Engineer: One proline stands out at this site: it sits on the target's surface where a loop runs into a helix, and several side chains of the binder rest on it. The target is a DUF5659 domain-containing protein from Pseudomonadota, and the binder is a three-helix miniprotein of 83 residues.
Target sequence: MKQNICTSDIVLAATLKVQGFQLDRIEKQGNRGIFHFPDVPRSTIQDFDLGKCLVEPAEFNNAIKALTTATRRII
Starting binder: SESTADRIRSTAGDQLNSARAALEEYGPEKVEEVESDFEEAKEEVEEVAEEVGEQGGLSVNQLRRLVNALQRVYDAVEEAISS

A model of the two together, with the target as the first chain:
């Protein structure tokens, strides 16, 4: 089963980006963002919550840089 | 070949160096204000890199530790610039 994910957790958002899910939009709230991902399998979220995924560091770094730039002013 | 640990050191290190460079534009006293935050983040990055060993990537807990370390530095730099 798939669902639309709305999260302020940048670690989850970056992980979803690395896994190839499409970031639909970002709602900015100060230095923070709410990240929207459509059509995410429930098992993907369950695996993340249970810590059952490994993420390649360079891919994660690229995702974090992109999300940080979209939400913060300096970095 | 470059290990996973070395990739962590390089990528997180680059982000810390960029934050430091941004703060340097505001003067040496601003950098001094944030120095302990930079050192704490560097220590955390090294601890994660050592922990990873021969893993094929970062676990969620390790990702969160790295992001938390970076975000504490970003918050401190932004505060220093705003003060």
């Amino acid at each position: 089963m798939k669902q639309n994910i709305c999260t302020s957790d940048i670690v989850l958002a970056a992980t979803l980006k690395v896994q190839g899910f499409q970031l639909d939009r970002i709602e900015k709230q100060g230095n923070r963002g709410i990240f929207h991902f459509p059509d995410v399998p429930r098992s993907t979220i369950q695996d993340f919550d249970l810590g059952k995924c490994l993420v390649e560091p360079a891919e994660f770094n690229n995702a974090i840089k992109a999300l940080t730039t979209a939400t913060r002013r300096i970095i | 070949s470059e290990s996973t640990a070395d990739r962590i050191r390089s990528t997180a290190g680059d982000q810390l160096n960029s934050a430091r460079a941004a703060l340097e534009e505001y003067g040496p006293e601003k950098v001094e204000e944030v120095e302990s935050d930079f050192e704490e983040a560097k220590e955390e990055v090294e601890e994660v890199a050592e922990e990873v060993g021969e893993q094929g990537g970062l676990s969620v807990n390790q990702l969160r530790r790295l992001v938390n370390a970076l975000q504490r530095v970003y918050d401190a730099v932004e505060e220093a610039i705003s003060s």
What surrounds that proline, and how far can the answers be trusted?

Analyst: It is the target's P57. The binder's T4 and I8 on helix 1 and L58 in the loop before helix 3 all touch it. Nearby are greasy target residues, V11, F48, V55 and F60, and two acids, D9 and E56. Both the complexes and the binding outcomes here are computed, not measured. The starting binder is the first template.

Engineer: Take Q15S+L58V+R64F as the first variant. What do the old residues do?

Analyst: On helix 1, Q15 hydrogen-bonds to the target's N61 and also touches K65. L58 makes a backbone-to-backbone hydrogen bond with V55 and rests on P57. On helix 3, R64 forms a salt bridge with D9 and lies against V11. Predicted binding is greatly reduced, so the template stays. The new side chains have no reliable placement. One likely factor is that phenylalanine cannot replace R64's charge opposite D9, but the three replacements are not separated.

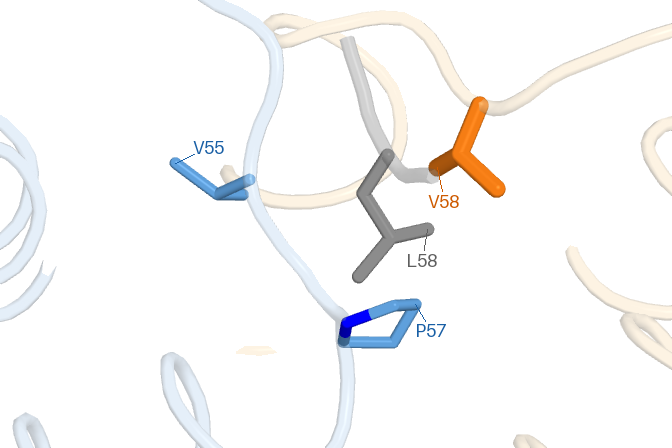
L58V beside the target's V55 and P57, with the old side chain in gray, the new one in orange and the target in blue. In every panel, a dashed line is a polar contact in that particular model; only those that persist from model to model count as bonds in the text.

Engineer: Next is a single replacement near the end of helix 3, E78R. What is E78 doing?

Analyst: It hydrogen-bonds to the target's N31, pairs its negative charge with R72 and touches I74. The variant is expected to reduce affinity by a wide margin, and the template is kept. No dependable new contacts can be read from the model. Arginine probably suffers from like-charge repulsion, since it brings a positive charge to a spot where the target already has one.

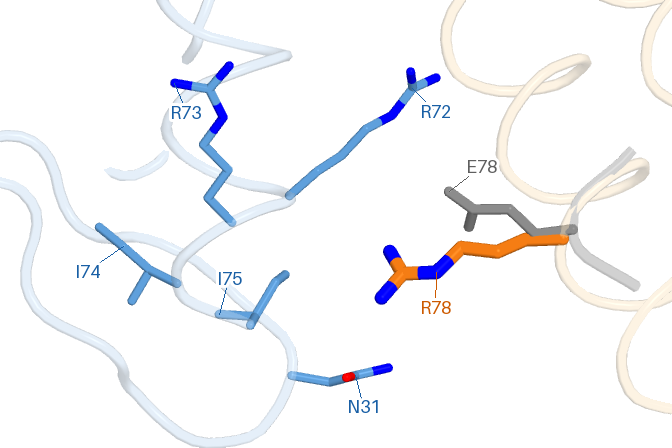
E78R near the target's N31, R72, R73, I74 and I75.

Engineer: Now S59F+V67W+I81V. Where do these sit?

Analyst: S59, in the loop, only grazes the target's C53 and L54. V67, on helix 3, nestles among V11, F60 and I64, while I81, near the binder's end, touches I74. This variant scores far below the template in the predictions and is dropped. The model does not settle where the new side chains go. Tryptophan is much bulkier than valine and may not fit at 67, though the grouping leaves the blame open.

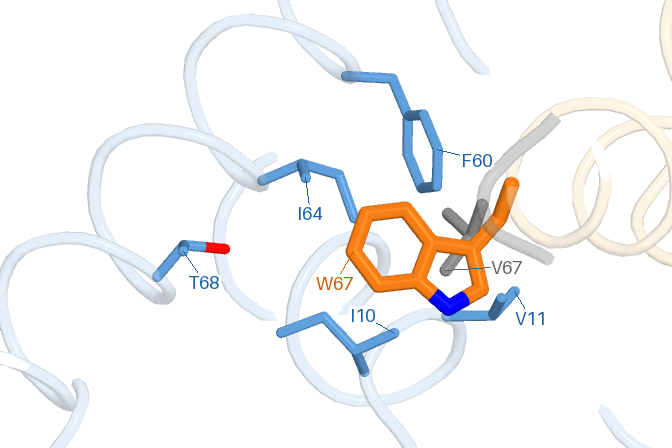
V67W near the target's I10, V11, F60, I64 and T68.

Engineer: How about A22G+L58V+L63F?

Analyst: A22, on helix 1, has only a light contact with the target's I74. L58 has the V55 and P57 contacts already described, and L63, on helix 3, packs against V11, V55 and F60. A large drop in predicted binding follows, and the template is unchanged. The new contacts are too uncertain to describe. L58V and L63F both alter the shape of greasy side chains at the center of the interface, which may be the trouble, but neither is tested alone here.

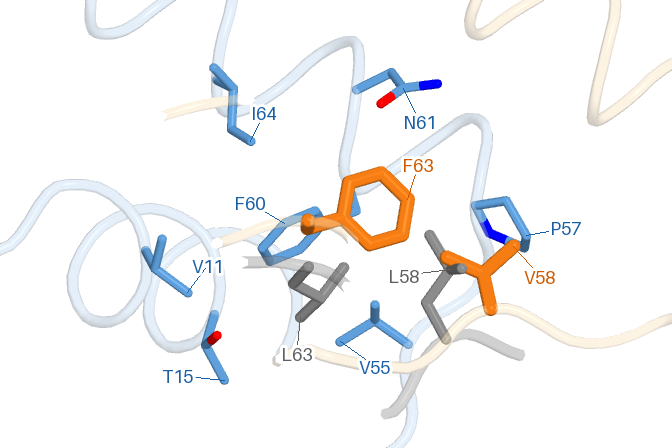
L63F and L58V near the target's V11, T15, V55, P57, F60, N61 and I64.

Engineer: The next variant is G57K+R64K+D75Q. What is at stake?

Analyst: G57, in the loop, lightly touches the target's L54 and V55. R64 holds its salt bridge to D9, and D75, on helix 3, holds one to R72. Affinity is expected to be much reduced, so none of the three is carried forward. The modelled positions are unreliable. A possible cause is the long, charged lysine that replaces a bare glycine beside greasy L54 and V55; the other two replacements could matter as well.

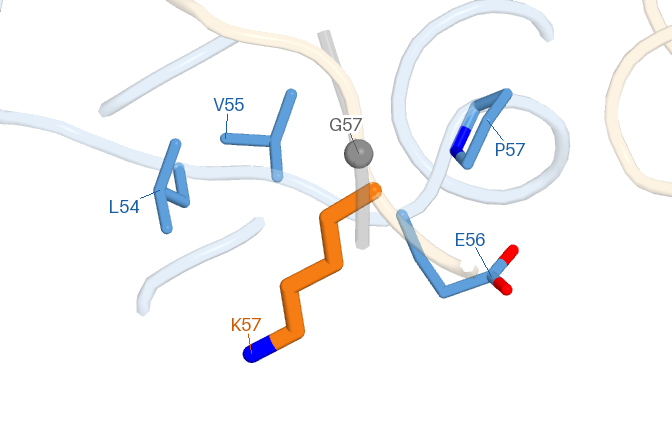
G57K near the target's L54, V55, E56 and P57.

Engineer: Then A22V+D75N+E78L, which returns to the R72 region.

Analyst: A22 grazes the target's I74. D75 and E78 both pair with R72, and E78 also reaches N31 and I74. Predicted binding falls steeply, and the template remains as it is. No new contacts can be assigned with confidence. D75N and E78L each remove a negative charge facing R72, a plausible reason, although A22V changes at the same time.

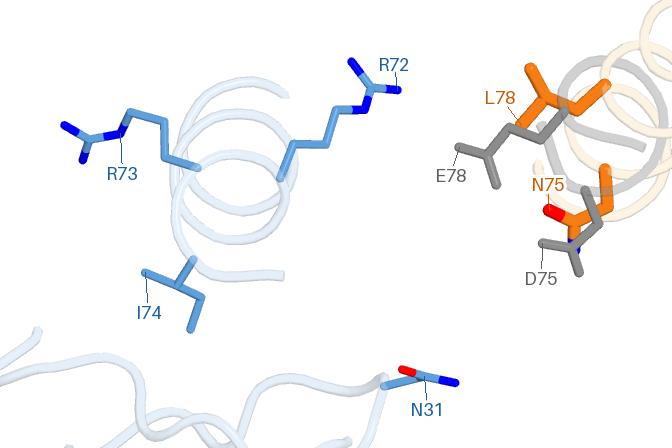
E78L and D75N near the target's N31, R72, R73 and I74.

Engineer: V60W comes alone. What does V60 touch?

Analyst: V60 is at the start of helix 3, against the target's F48 and G51. The variant scores far below the template by prediction, and valine stays. The tryptophan has no trustworthy position. Its size is the likely problem: it is aromatic, like F48, but needs much more room than valine.

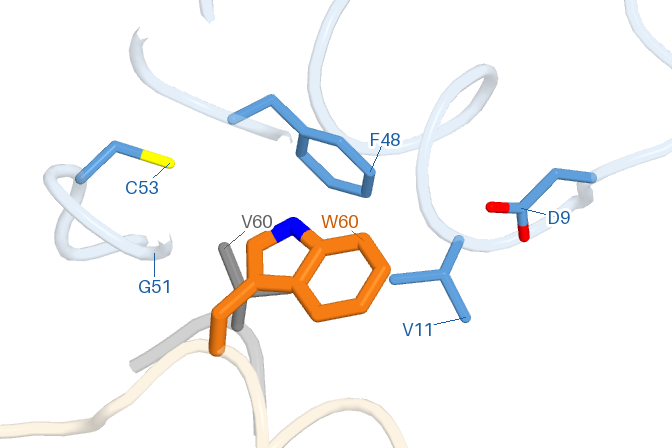
V60W, with the variant laid onto the earlier design's pose, near the target's D9, V11, F48, G51 and C53.

Engineer: And L58I on its own? The two side chains have the same number of atoms.

Analyst: L58 rests on the target's P57 while its backbone bonds to that of V55. Even so, the variant is expected to reduce affinity strongly, and leucine is kept. The model gives no firm contacts for the isoleucine. Size and greasiness hardly differ, so the likely issue is shape: isoleucine branches closer to the backbone.

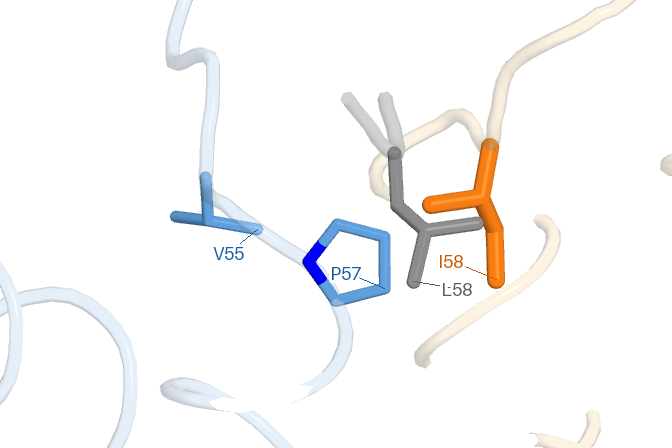
L58I near the target's V55 and P57.

Engineer: Consider T4S+T11I+Q71R. What do those three contribute?

Analyst: On helix 1, T4 touches the target's P57, and T11 touches A58 and N61. Q71, on helix 3, only skims I10 and R72. Predicted binding is improved, and all three replacements enter the template. S4 keeps P57, I11 keeps its contacts and adds P57, and R71 has no lasting contact. Some contacts elsewhere disappear: Q15 with K65, V60 with G51 and V67 with I64. Extra greasy surface from I11 may help, but the three are never separated, so none earns the credit.

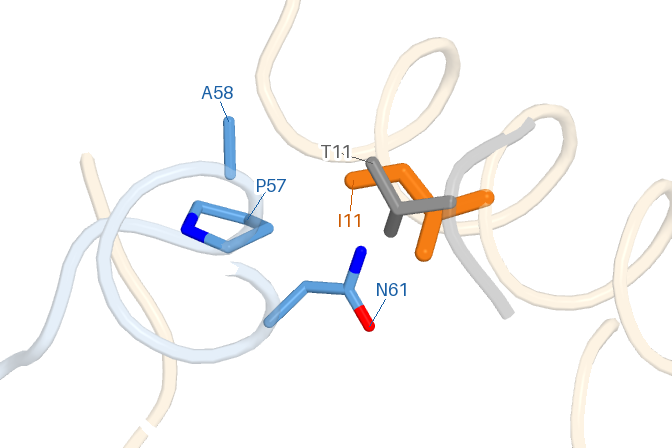
T11I near the target's P57, A58 and N61.

Engineer: On that template, try I8V. What changes at the proline?

Analyst: I8 lies against the target's P57 from helix 1. The smaller valine is expected to enhance affinity, so I8V joins the template. V8 still touches P57, and no other contact shifts. The contacts therefore do not explain the gain; they show only that the shorter side chain still reaches the proline.

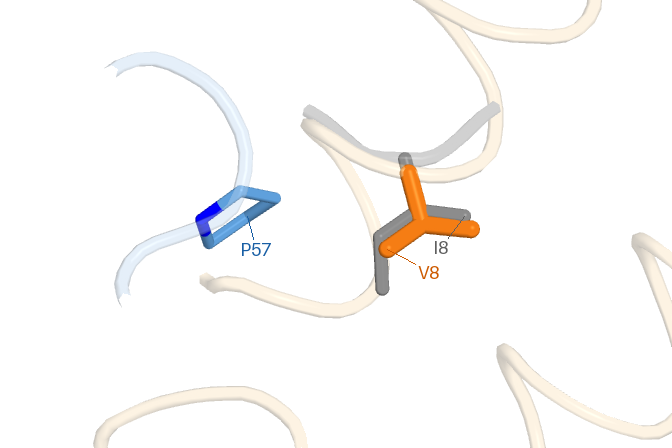
I8V beside the target's P57.

Engineer: L63Q swaps a greasy side chain for a polar one of similar length. What does L63 meet?

Analyst: The target's V11, V55 and F60. Predicted binding is sharply reduced, and leucine remains. This time the new contacts are clear: Q63 touches the same three residues and gains a hydrogen bond to T15, while V60 regains G51. A plausible reason is that a polar side chain pays a price for sitting among greasy neighbors, one the added bond does not repay.

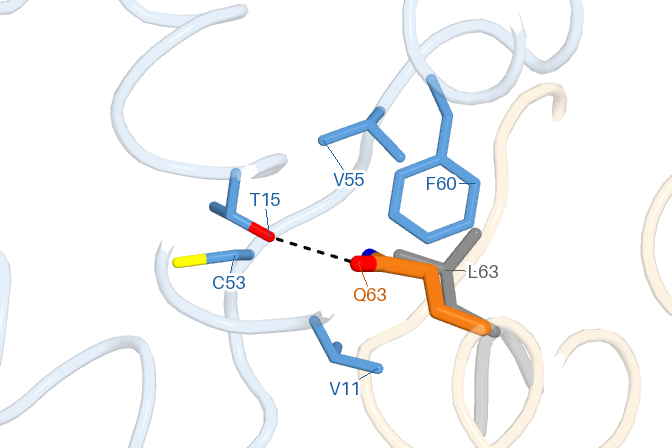
L63Q near the target's V11, T15, C53, V55 and F60.

Engineer: What of D75S?

Analyst: In the starting model D75 pairs with the target's R72, but in the present template it has no steady contact. Predicted binding is unchanged, and D75 is retained. S75 has no steady contact either, which fits the flat result.

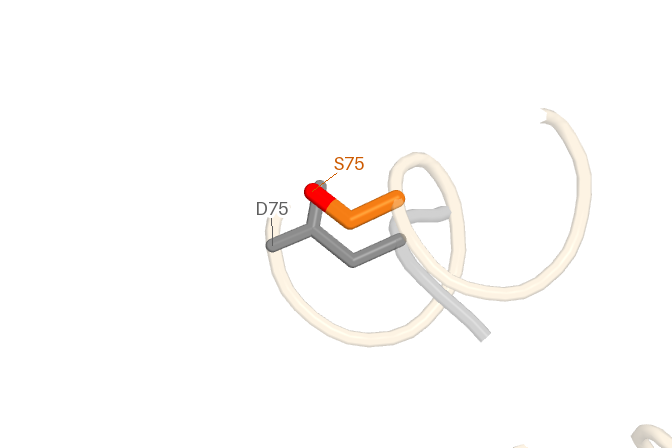
D75S, with no target residue close enough to be drawn.

Engineer: Next, E2M+D37N+L58I.

Analyst: E2, near the binder's start, and D37, on helix 2, have no steady contact with the target. L58 keeps its place at V55 and P57. The variant scores well below the template in prediction and is set aside. Its new contacts cannot be trusted. L58I is the natural suspect, having done badly alone on the starting design, but this grouping does not prove it.

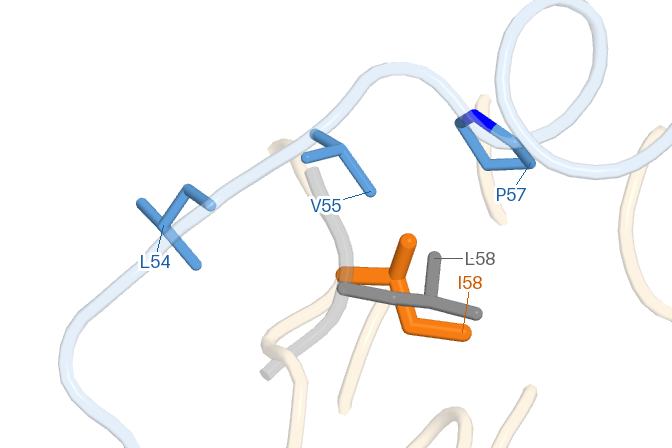
L58I near the target's L54, V55 and P57.

Engineer: And R7K+I11P+L58E?

Analyst: R7, on helix 1, forms a salt bridge with the target's E56. I11 touches A58 and N61, and L58 is as before. A severe loss of affinity is expected, and the template holds. No placement of the new side chains is reliable. Proline tends to break helices, so I11P may disturb helix 1, but the other two replacements may also contribute.

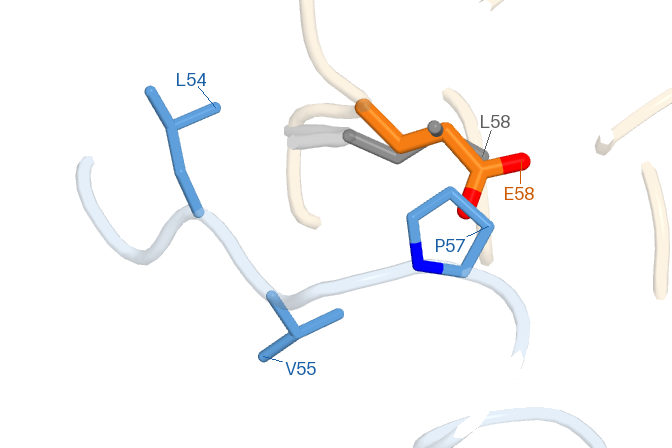
L58E near the target's L54, V55 and P57.

Engineer: L58I again, now alone on the present template.

Analyst: The leucine still has the target's P57 and the backbone bond to V55. Predicted binding is again greatly reduced, and L58 stays. The isoleucine's contacts remain unresolved. Since the result repeats on a different template, a preference for leucine's shape looks more likely.

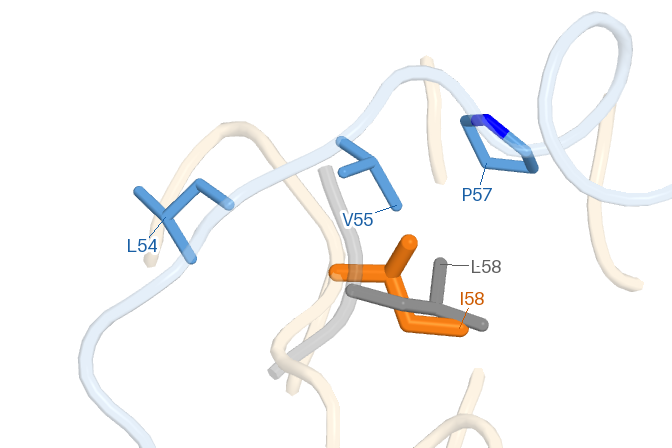
L58I on the later template, near the target's L54, V55 and P57.

Engineer: And E2M by itself?

Analyst: E2 has no steady contact with the target. The variant scores level with the template by prediction, and E2 is kept. M2 finds no steady contact either, so there is little at this position to gain or lose.

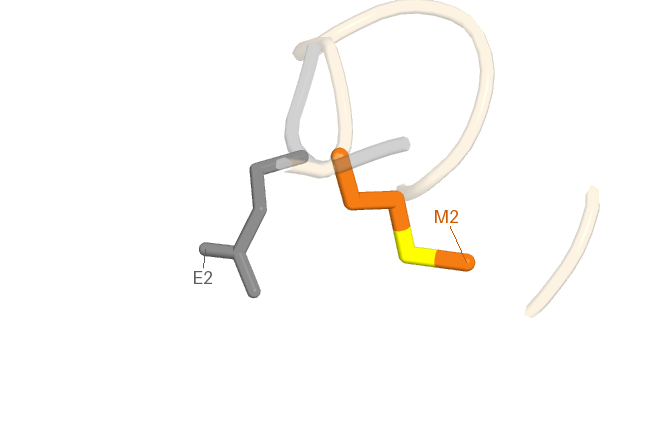
E2M, with no target residue close enough to be drawn.

Engineer: Which design stands at the end?

Analyst: The one carrying T4S+T11I+Q71R and I8V, with predicted binding far better than that of the starting design.
Final binder: SESSADRVRSIAGDQLNSARAALEEYGPEKVEEVESDFEEAKEEVEEVAEEVGEQGGLSVNQLRRLVNALRRVYDAVEEAISS

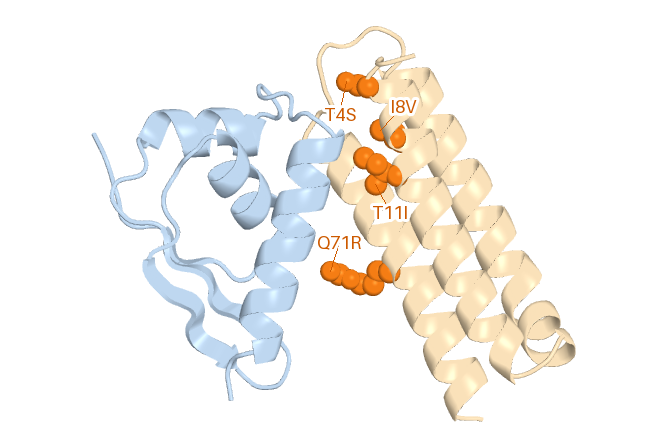
The whole final complex, with the target in pale blue, the binder in pale orange and the side chains that differ from the start as orange spheres.

Engineer: What does this target want from a binder?

Analyst: The predictions favor a greasy center with charges at its edge. Position 58 is the clearest case: leucine is preferred beside the target's P57 and V55, isoleucine fails alone on two templates, and valine and glutamate appear only in losing groups. Position 63 favors leucine against V11, V55 and F60; glutamine fails alone, and phenylalanine fails in a group. Position 60 favors a small greasy side chain near F48, not tryptophan. V67 may face a similar size limit, though V67W is only tried in company.

On helix 1, a modest greasy residue at 8 suits P57, with valine favored over isoleucine. Isoleucine at 11 belongs to a winning group, so its own share is unknown. R7 and R64 face the acids E56 and D9, which makes positive charge sensible there, but their replacements are never isolated. Near R72, E78R should be avoided. The need for an acid at 75 is doubtful, since D75S changes nothing on the later template. Positions without steady contact, such as 2, offer little leverage.